# Reading a two-helix interface on a winged-helix-type surface, one substitution at a time

The binder in this walk-through covers a mostly greasy patch of its target, fringed by positively charged side chains. The target is a transcriptional regulator from the archaeon Natranaeroarchaeum that contains a helix-turn-helix (HTH) domain, a fold best known for binding DNA. The binder is a small protein of 82 residues.

Target sequence: MSQVGHHAPLPEGITSPRAKLVYLHIAVSGGASVQELEQTLRMSKLALFGVLDSLESAGFISQVDHRYTCKT

Starting binder sequence: ESSKKEKLEELLALMKGLVEVMADIMKTPAFQRFVSSFGGGSGGDSDDDEDDADDDDDFDIAQLLRAYLTIYAKIQKKLKAI

A model of the two together, with the target as the first chain:
Amino acid sequence: MSQVGHHAPLPEGITSPRAKLVYLHIAVSGGASVQELEQTLRMSKLALFGVLDSLESAGFISQVDHRYTCKT
Amino acid sequence: ESSKKEKLEELLALMKGLVEVMADIMKTPAFQRFVSSFGGGSGGDSDDDEDDADDDDDFDIAQLLRAYLTIYAKIQKKLKAI
């Protein structure tokens, strides 16, 4: 699968505004750590882990070495 | 080649996504409550006391709006750099 992001809109399966913002930040930044997300979005790590786990389980993002990137 | 066009299209799609998020935020009861706390007709000074448990929803909506603006600013900077 090509990793070239021609078109990176919000995936249809993300319904929560919070999850959408987390996803968009990761897409804009080209990847983000939990620390970066916590600082930028002002979310607790507990809330972030819940959102990130949901996004990863649904296949929208992936994690390598504490960094999340958009899966497309 | 056309990599600037691809980057521009990606950023514009992200902006579209961000606009959709704002529409979603505006539909939530937390946002409606947030707006009501500005100019709703509740003229009480009970904001410090026990009632300052105005709860997580208000903090969540302010947090969402701050995050929205931060992402918006990042996208705008990237658009200007193209």
């Amino acid at each position: 699968m090509s990793q070239v992001g021609h078109h990176a809109p919000l995936p249809e399966g993300i319904t929560s505004p919070r999850a959408k913002l987390v996803y968009l930040h990761i897409a804009v930044s080209g990847g983000a750590s939990v620390q970066e997300l916590e600082q930028t979005l002002r979310m607790s790590k507990l809330a972030l882990f819940g959102v990130l786990d949901s996004l990863e389980s649904a296949g929208f993002i992936s994690q390598v070495d504490h960094r999340y990137t958009c899966k497309t | 080649e056309s990599s600037k066009k691809e980057k521009l299209e990606e950023l514009l799609a992200l902006m579209k996504g961000l606009v959709e998020v704002m529409a979603d935020i505006m539909k939530t009861p937390a946002f409606q409550r947030f707006v009501s706390s500005f100019g709703g007709g509740s003229g009480g000074d009970s904001d410090d006391d026990e009632d300052d448990a105005d709860d997580d929803d208000d903090f969540d909506i302010a947090q969402l709006l701050r995050a929205y603006l931060t992402i918006y600013a990042k996208i705008q900077k990237k658009l200007k750099a193209i």

On the target, the patch centers on Leu21, Leu24, His25 and Val28, with Pro17 at one edge and Thr40 and Leu41 at another. Arg18, Lys20 and Arg42 supply the positive charge. The starting binder met this surface with two helices. From helix 1, Leu14 lay against Val28, Leu18 against Leu24, and Val21 against Pro17, Lys20 and Leu21, while Asp24 formed a salt bridge with Lys20. From helix 4, Leu64, Ala67, Ile71 and Ile75 covered much of the greasy center, and Gln63 hydrogen-bonded to the backbone of Arg42.

Everything below, structures and outcomes alike, was computed by a structure prediction model, not measured, and may not reflect real binding. Each trial was compared with the current lead, the best design up to that point.

## Trial 1: R66E/T70P/I71K

Substitution R66E/T70P/I71K, made on the starting design: probably a much worse binder. The starting design stayed the current lead. All three positions are on helix 4. Arg66 had sat close to the target's Arg42, like charge near like; Thr70 had rested on Thr40; and Ile71 had nestled among Leu21, His25 and Leu41. The model could not place the new binder with confidence, so its contacts cannot be read. One plausible reason is that Lys71 brought a charge to a spot where a greasy side chain had met two leucines, though the three changes were not separated.

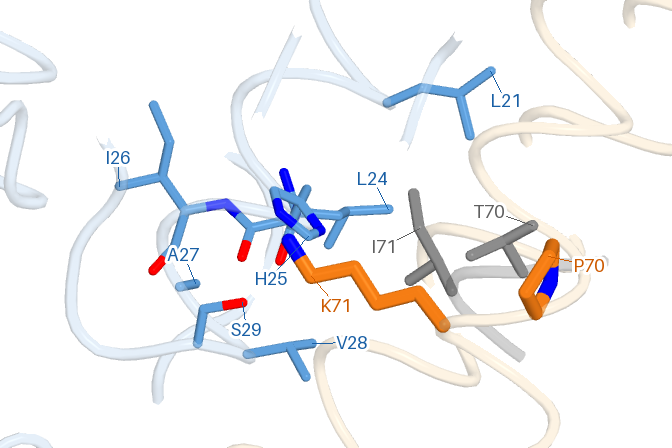
I71K and T70P laid onto the earlier design's pose, with the old side chains in gray, the new ones in orange and target residues, including Leu21, His25 and Val28, in blue. The close-ups each come from a single predicted structure, whose polar contacts are dashed; the text goes by what most predictions agree on, which may be fewer bonds.

## Trial 2: G17A/T70V

With G17A/T70V made, binding to the target was likely to be better, and this design became the current lead. On helix 1, Gly17 had made only slight contact with the target's Leu10 and Leu24; Ala17 sat firmly against both, and against Pro9. On helix 4, Val70 kept the contact with Thr40 that Thr70 had made. Nearby, the binder's Leu14 gained Pro9 and Ala67 gained Leu21. The added methyl group at position 17 probably helped fill a greasy spot, but the share due to each substitution is unknown.

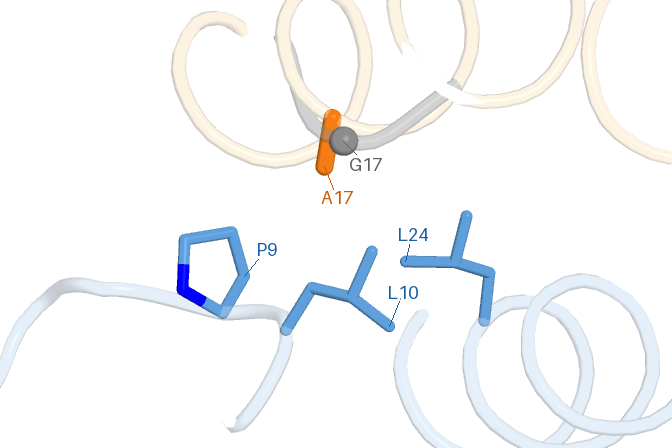
G17A beside the target's Pro9, Leu10 and Leu24.

## Trial 3: A17G/I75L

Carrying A17G/I75L, the binder was predicted to bind the target less readily, so the current lead was kept. Gly17 undid the earlier change, and its contacts with Pro9, Leu10 and Leu24 became faint again. On helix 4, Ile75 had rested on the target's Val28, whereas Leu75 only grazed it. Leu14 exchanged Pro9 for Ala27. The loss of greasy contact at both positions may explain the result, but the pair cannot be split.

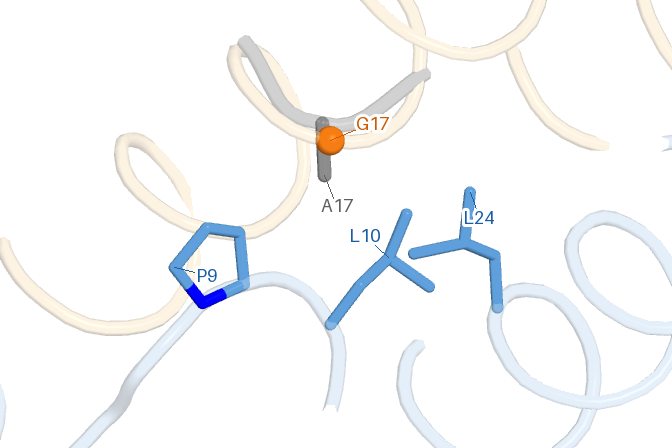
A17G beside the target's Pro9, Leu10 and Leu24.

## Trial 4: D60E/I75V

Substitution D60E/I75V: probably a neutral change, and it was not carried forward. At the start of helix 4, Asp60 had formed a salt bridge with the target's Arg18; Glu60 kept only a weak contact there. Val75, smaller than isoleucine but just as greasy, still lay against Val28. The binder's Tyr68 picked up a contact with Leu21, which may have helped offset the weakened salt bridge.

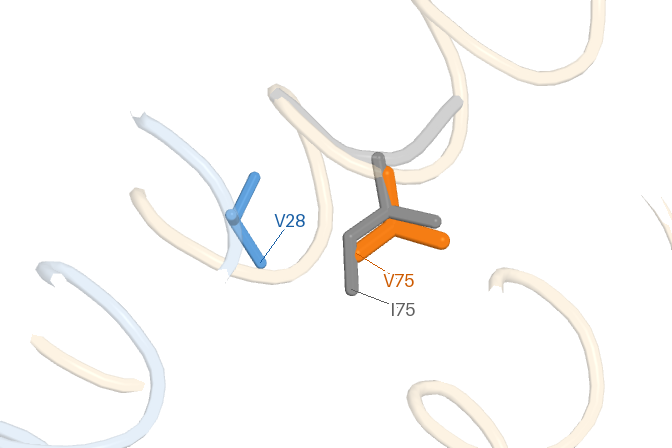
I75V beside the target's Val28.

## Trial 5: D24E/R66H/A67M

With D24E/R66H/A67M made, binding was likely to be better, and this design became the current lead. On helix 1, Glu24 kept the salt bridge with the target's Lys20 and added contact with Pro17. On helix 4, Arg66 had been crowded against Arg42, another positive charge. His66 instead hydrogen-bonded to the backbone of Thr40 and rested on Leu41 and Arg42. Met67 kept Ala67's contacts with Leu21 and Leu41 and reached Arg18 and Met43 as well. Leu64 lost Pro17, and Val70 lost Thr40. The longer side chain at position 67 probably contributed by covering more surface, though the three changes arrived together.

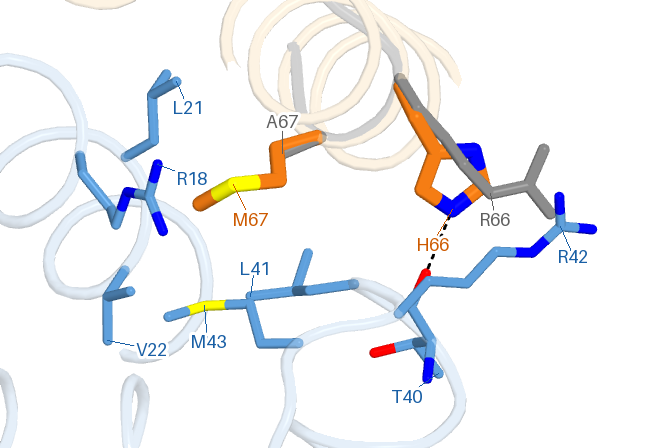
A67M and R66H among target residues including Leu21, Thr40, Leu41, Arg42 and Met43.

## Trial 6: L64D/K74N/I75Y

Carrying L64D/K74N/I75Y, the binder was predicted to bind less readily, and the current lead stood. All three positions are on helix 4. Leu64 had lain against the target's Arg18; Asp64 formed a salt bridge with it and also touched Leu21. Asn74 kept Lys74's contact with Val28 but lost the one with His25. Tyr75 made only a passing contact with Val28, where Ile75 had sat snugly. Small gains appeared elsewhere: Leu14 with Ala27, Met67 with Val22, and Lys78 with Ser29. The large, partly polar tyrosine may have suited the spot beside Val28 poorly, so that even a new salt bridge did not make up the difference.

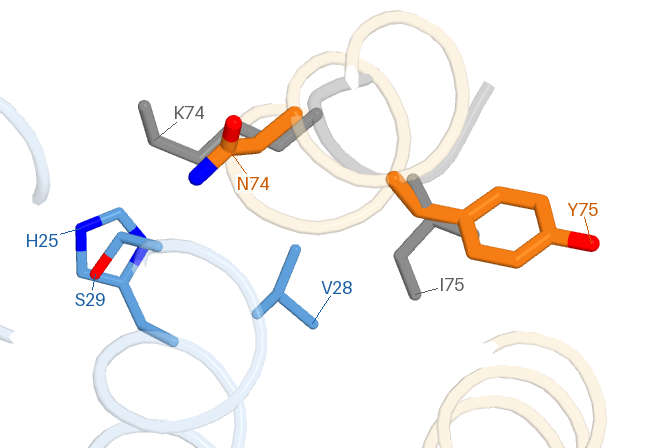
K74N and I75Y beside the target's His25, Val28 and Ser29.

## Trial 7: E6R/I71T/K74L

Substitution E6R/I71T/K74L: probably a better binder, and it became the current lead. Position 6, early in helix 1, had no steady contact with the target before or after. On helix 4, Ile71 had rested on Leu21 and His25; Thr71 gave up Leu21 but kept His25 and added a hydrogen bond to it. Leu74 left His25, stayed on Val28 and reached Ser29. Around them, Leu14 gained Ala27, Val70 regained Thr40, and Lys78 hydrogen-bonded to the backbone of Val28, while Glu24 lost Pro17. A greasy side chain at position 74 probably suited Val28 better than a charged one, but no single substitution can be given the credit.

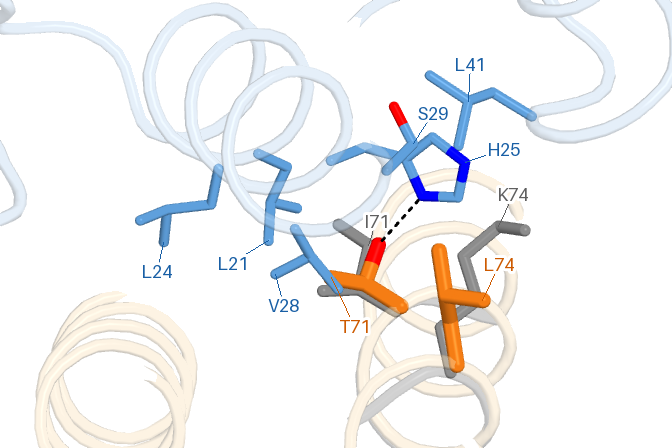
I71T and K74L among target residues including Leu21, His25, Val28 and Ser29.

## Trial 8: E10R/F31Y/D45A

With E10R/F31Y/D45A made, binding was likely to be comparable, and the current lead was unchanged. Glu10, on helix 1, had no steady target contact, and Arg10 only skimmed Ala27. Position 31 on helix 2 and position 45 in a loop were away from the target in both designs. With so little altered at the interface, a neutral prediction is unsurprising.

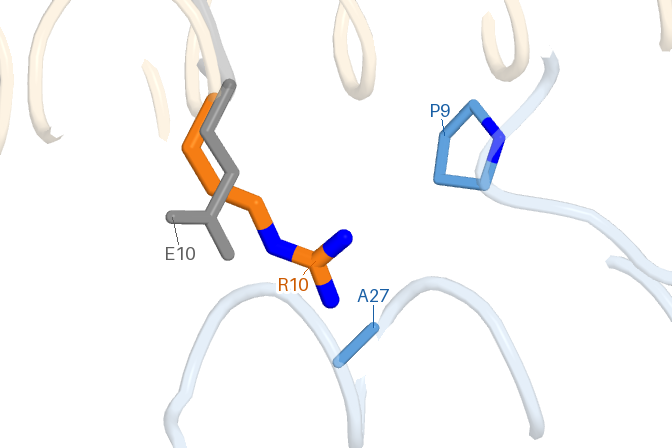
E10R near the target's Pro9 and Ala27.

## Trial 9: D52V/K80A

Carrying D52V/K80A, the binder was predicted to bind the target as before, and the substitutions were not kept. Neither position, near the two ends of helix 4, touched the target steadily before or after, although both lost a charge. The only shift was at Met67, which regained contact with the target's Arg18. That gain did not noticeably change the prediction.

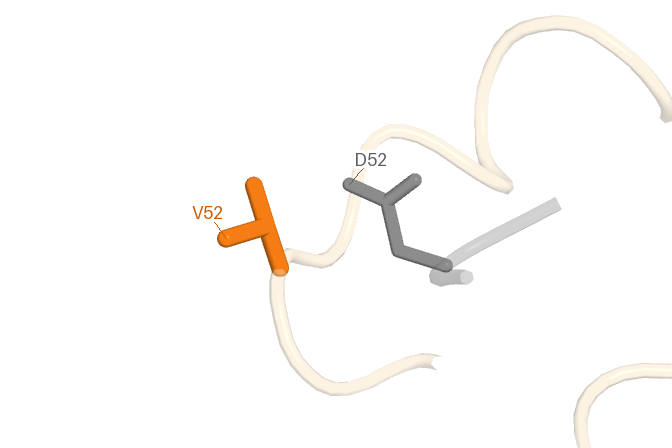
D52V, with the old binder laid onto the new pose and no target residue close enough to be drawn.

## Trial 10: L18R/E24K/L64M

Substitution L18R/E24K/L64M: probably a much worse binder, so the current lead stayed in place. In the lead, the binder's Leu18 lay against the target's Leu24, Glu24 held a salt bridge with Lys20, and Leu64 covered Arg18 and Leu21. With the three changes, the model found no placement it could trust, so the new contacts are unknown. A likely contributor is E24K, which would replace an attraction to Lys20 with a meeting of like charges.

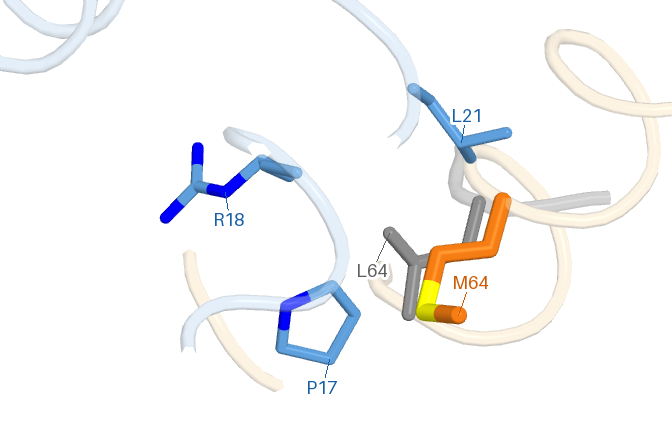
L64M beside the target's Pro17, Arg18 and Leu21.

## Trial 11: Q63K/H66L/L74I

With Q63K/H66L/L74I made, binding was likely to be poorer, and the current lead was retained. All three positions are on helix 4. Gln63 had hydrogen-bonded to the backbone of the target's Arg42; Lys63 kept only a marginal contact with that residue. Leu66 still touched Arg42 but lost His66's contact with Leu41 and its hydrogen bond to the backbone of Thr40. Ile74 kept Val28 and lost Ser29. Met67 gained Arg18. The loss of two hydrogen bonds is the most visible cost, and a leucine side chain cannot form one.

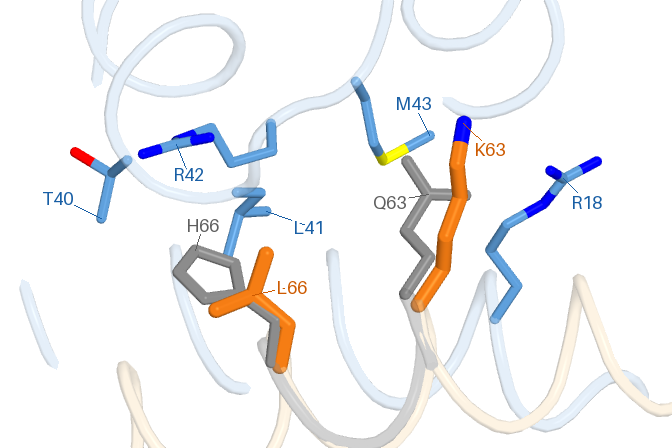
H66L and Q63K among target residues including Thr40, Leu41 and Arg42.

## Trial 12: V70N/L74I/K78Y

Carrying V70N/L74I/K78Y, the binder was predicted to bind much less readily, and the current lead was kept. Again the changes were all on helix 4. Asn70 stayed against the target's Thr40. Ile74 held Val28 but not Ser29. Tyr78 also touched Val28, but without Lys78's hydrogen bond to its backbone. Farther off, Thr71 lost both its packing and its hydrogen bond with His25, and Leu14 lost Ala27, while Ala17 gained Pro9. These losses point the right way, but they do not fully explain so large a drop.

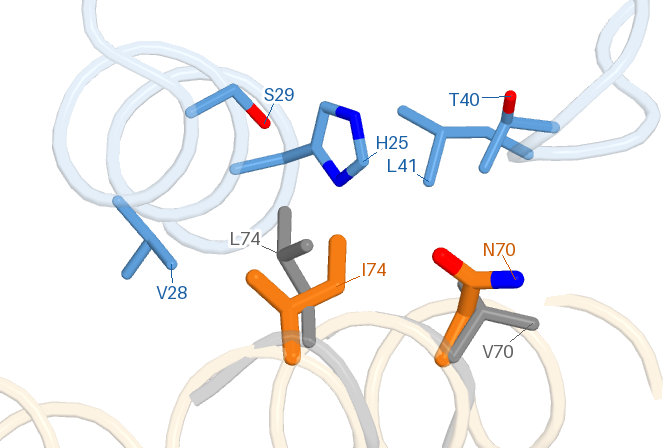
L74I and V70N among target residues including Val28, Ser29 and Thr40.

## Trial 13: L64F/T71Y/K78R

Substitution L64F/T71Y/K78R: probably a much worse binder, and the current lead remained. Leu64 had covered the target's Arg18 and Leu21, Thr71 had packed against and hydrogen-bonded to His25, and Lys78 had touched Val28 and hydrogen-bonded to its backbone. No trustworthy placement emerged for the new design, so what replaced these contacts is unknown. Tyrosine is far bulkier than threonine, and crowding at position 71 is a reasonable suspicion, though not an isolated one.

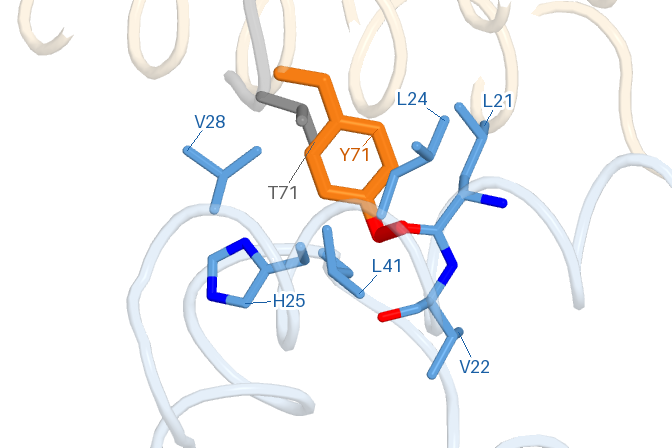
T71Y among target residues including Leu21, His25, Val28 and Leu41.

## Trial 14: V21T/G40A

With V21T/G40A made, binding was likely to be comparable, and the current lead was not replaced. On helix 1, Thr21 rested on the target's Pro17, Lys20 and Leu21, just as Val21 had. Position 40, in a loop, made no steady contact in either design. Valine and threonine are close in size, which probably let the contacts survive the added polarity.

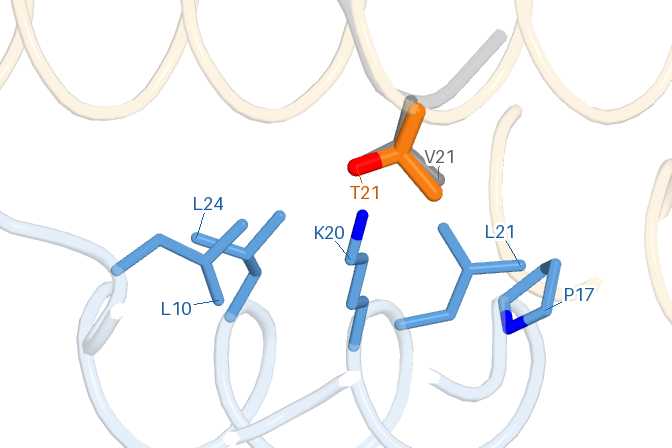
V21T among target residues including Pro17, Lys20 and Leu21.

## Trial 15: K5R/V21T

Carrying K5R/V21T, the binder was predicted to bind the target as before, and the current lead stood. Position 5, near the start of helix 1, had no steady target contact as lysine or as arginine, and its positive charge was unchanged. Thr21 again lay against the target's Lys20 and Leu21, this time without Pro17. That contact seems to have mattered little here.

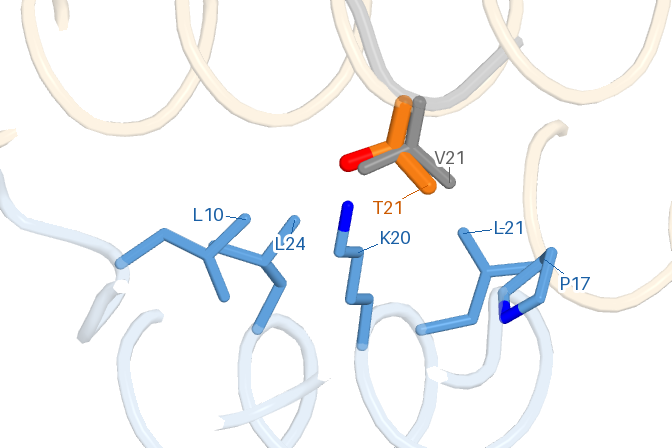
V21T, in the design that also carries K5R, among target residues including Pro17, Lys20 and Leu21.

## Trial 16: L14I/E24L/D60Q

Substitution L14I/E24L/D60Q: probably a neutral change, not carried forward. On helix 1, Ile14 kept the target's Ala27 and Val28 and exchanged Pro9 for Leu24. The binder's Leu24 lost the salt bridge with Lys20 and had little contact left there. On helix 4, Asp60 had made only light contact with Arg18, whereas Gln60 hydrogen-bonded to it, as did the neighboring Gln63. These new hydrogen bonds may have offset the lost salt bridge.

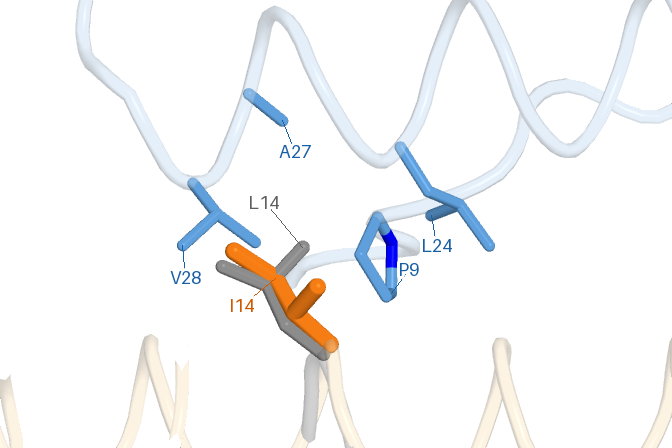
L14I among the target's Pro9, Leu24, Ala27 and Val28.

## Trial 17: E24T/Q63P/M67L

With E24T/Q63P/M67L made, binding was likely to be poorer, and the current lead held. Thr24 had no steady contact, so the salt bridge with the target's Lys20 was gone. Pro63 likewise lost the hydrogen bond to the backbone of Arg42. Leu67 kept all of Met67's neighbors: Leu21, Leu41 and Met43. Lys78 also lost its hydrogen bond to the backbone of Val28. The missing polar contacts probably account for the decline, with no way to apportion it.

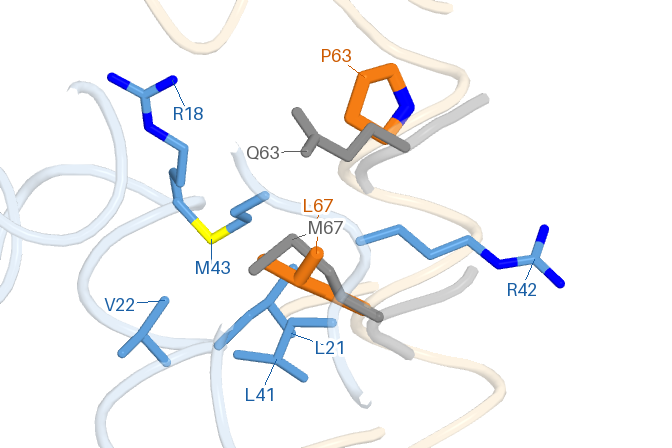
M67L and Q63P among target residues including Leu21, Leu41, Arg42 and Met43.

## Trial 18: S37A/D52V

Carrying S37A/D52V, the binder was predicted to bind the target as before, and the substitutions were not adopted. Position 37 on helix 2 and position 52 on helix 4 both lacked steady target contact before and after. Their distance from the interface is the simplest explanation.

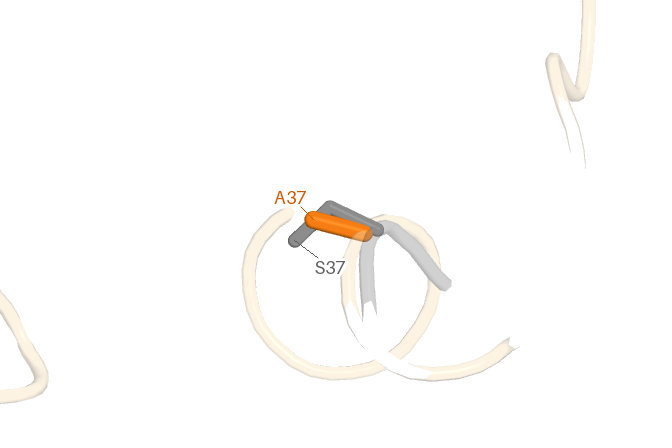
S37A, with no target residue close enough to be drawn.

## The final design

The best design overall was the one from trial 7. It carries E6R/G17A/D24E/R66H/A67M/T70V/I71T/K74L relative to the starting binder, and it was predicted to bind far better than that start.

Final binder sequence: ESSKKRKLEELLALMKALVEVMAEIMKTPAFQRFVSSFGGGSGGDSDDDEDDADDDDDFDIAQLLHMYLVTYALIQKKLKAI

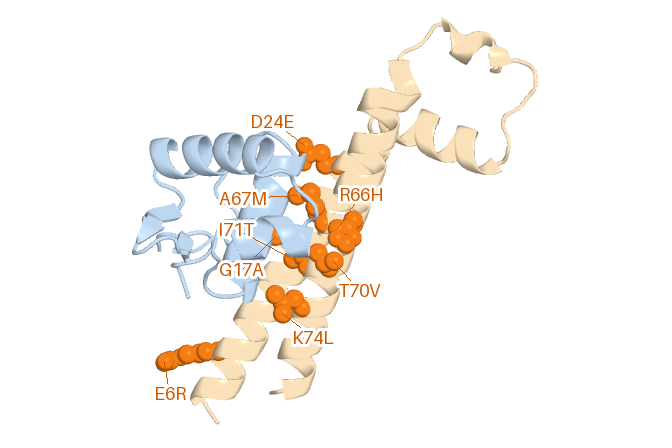
The whole final complex, with the target in pale blue, the binder in pale orange and the side chains that differ from the start as orange spheres.

## What this target wants from a binder

The predictions favor two helices that cover the greasy patch and answer its charged edge. On helix 1, positions 14, 17, 18 and 21 carry the greasy contact. Alanine at 17 looks better than glycine, isoleucine at 14 was tolerated in company, and threonine at 21 was neutral in both trials that tried it. Position 24 faces the target's Lys20 and suits an acid. Lysine there was part of a large predicted loss, although leucine passed without harm when other contacts changed too.

On helix 4, position 63 favors glutamine and position 66 histidine, each hydrogen-bonding to the target's backbone. Methionine at 67 spreads over Leu21, Leu41 and Met43. Position 70 favors a small greasy side chain beside Thr40, and position 71 a small one that can hydrogen-bond to His25. Leucine at 74 and isoleucine or valine at 75 suit Val28, while lysine at 78 can hydrogen-bond to its backbone. Leucine at 64 was never improved on: aspartate, methionine and phenylalanine all appeared in losing combinations.

The predictions advise against positive charge at 18, 24 or 71, bulky aromatics at 71, 75 or 78, and proline at 63 or 70. Most of these warnings come from substitutions made together, so each is a lead to test singly, not a settled rule. Changes away from the interface made little predicted difference.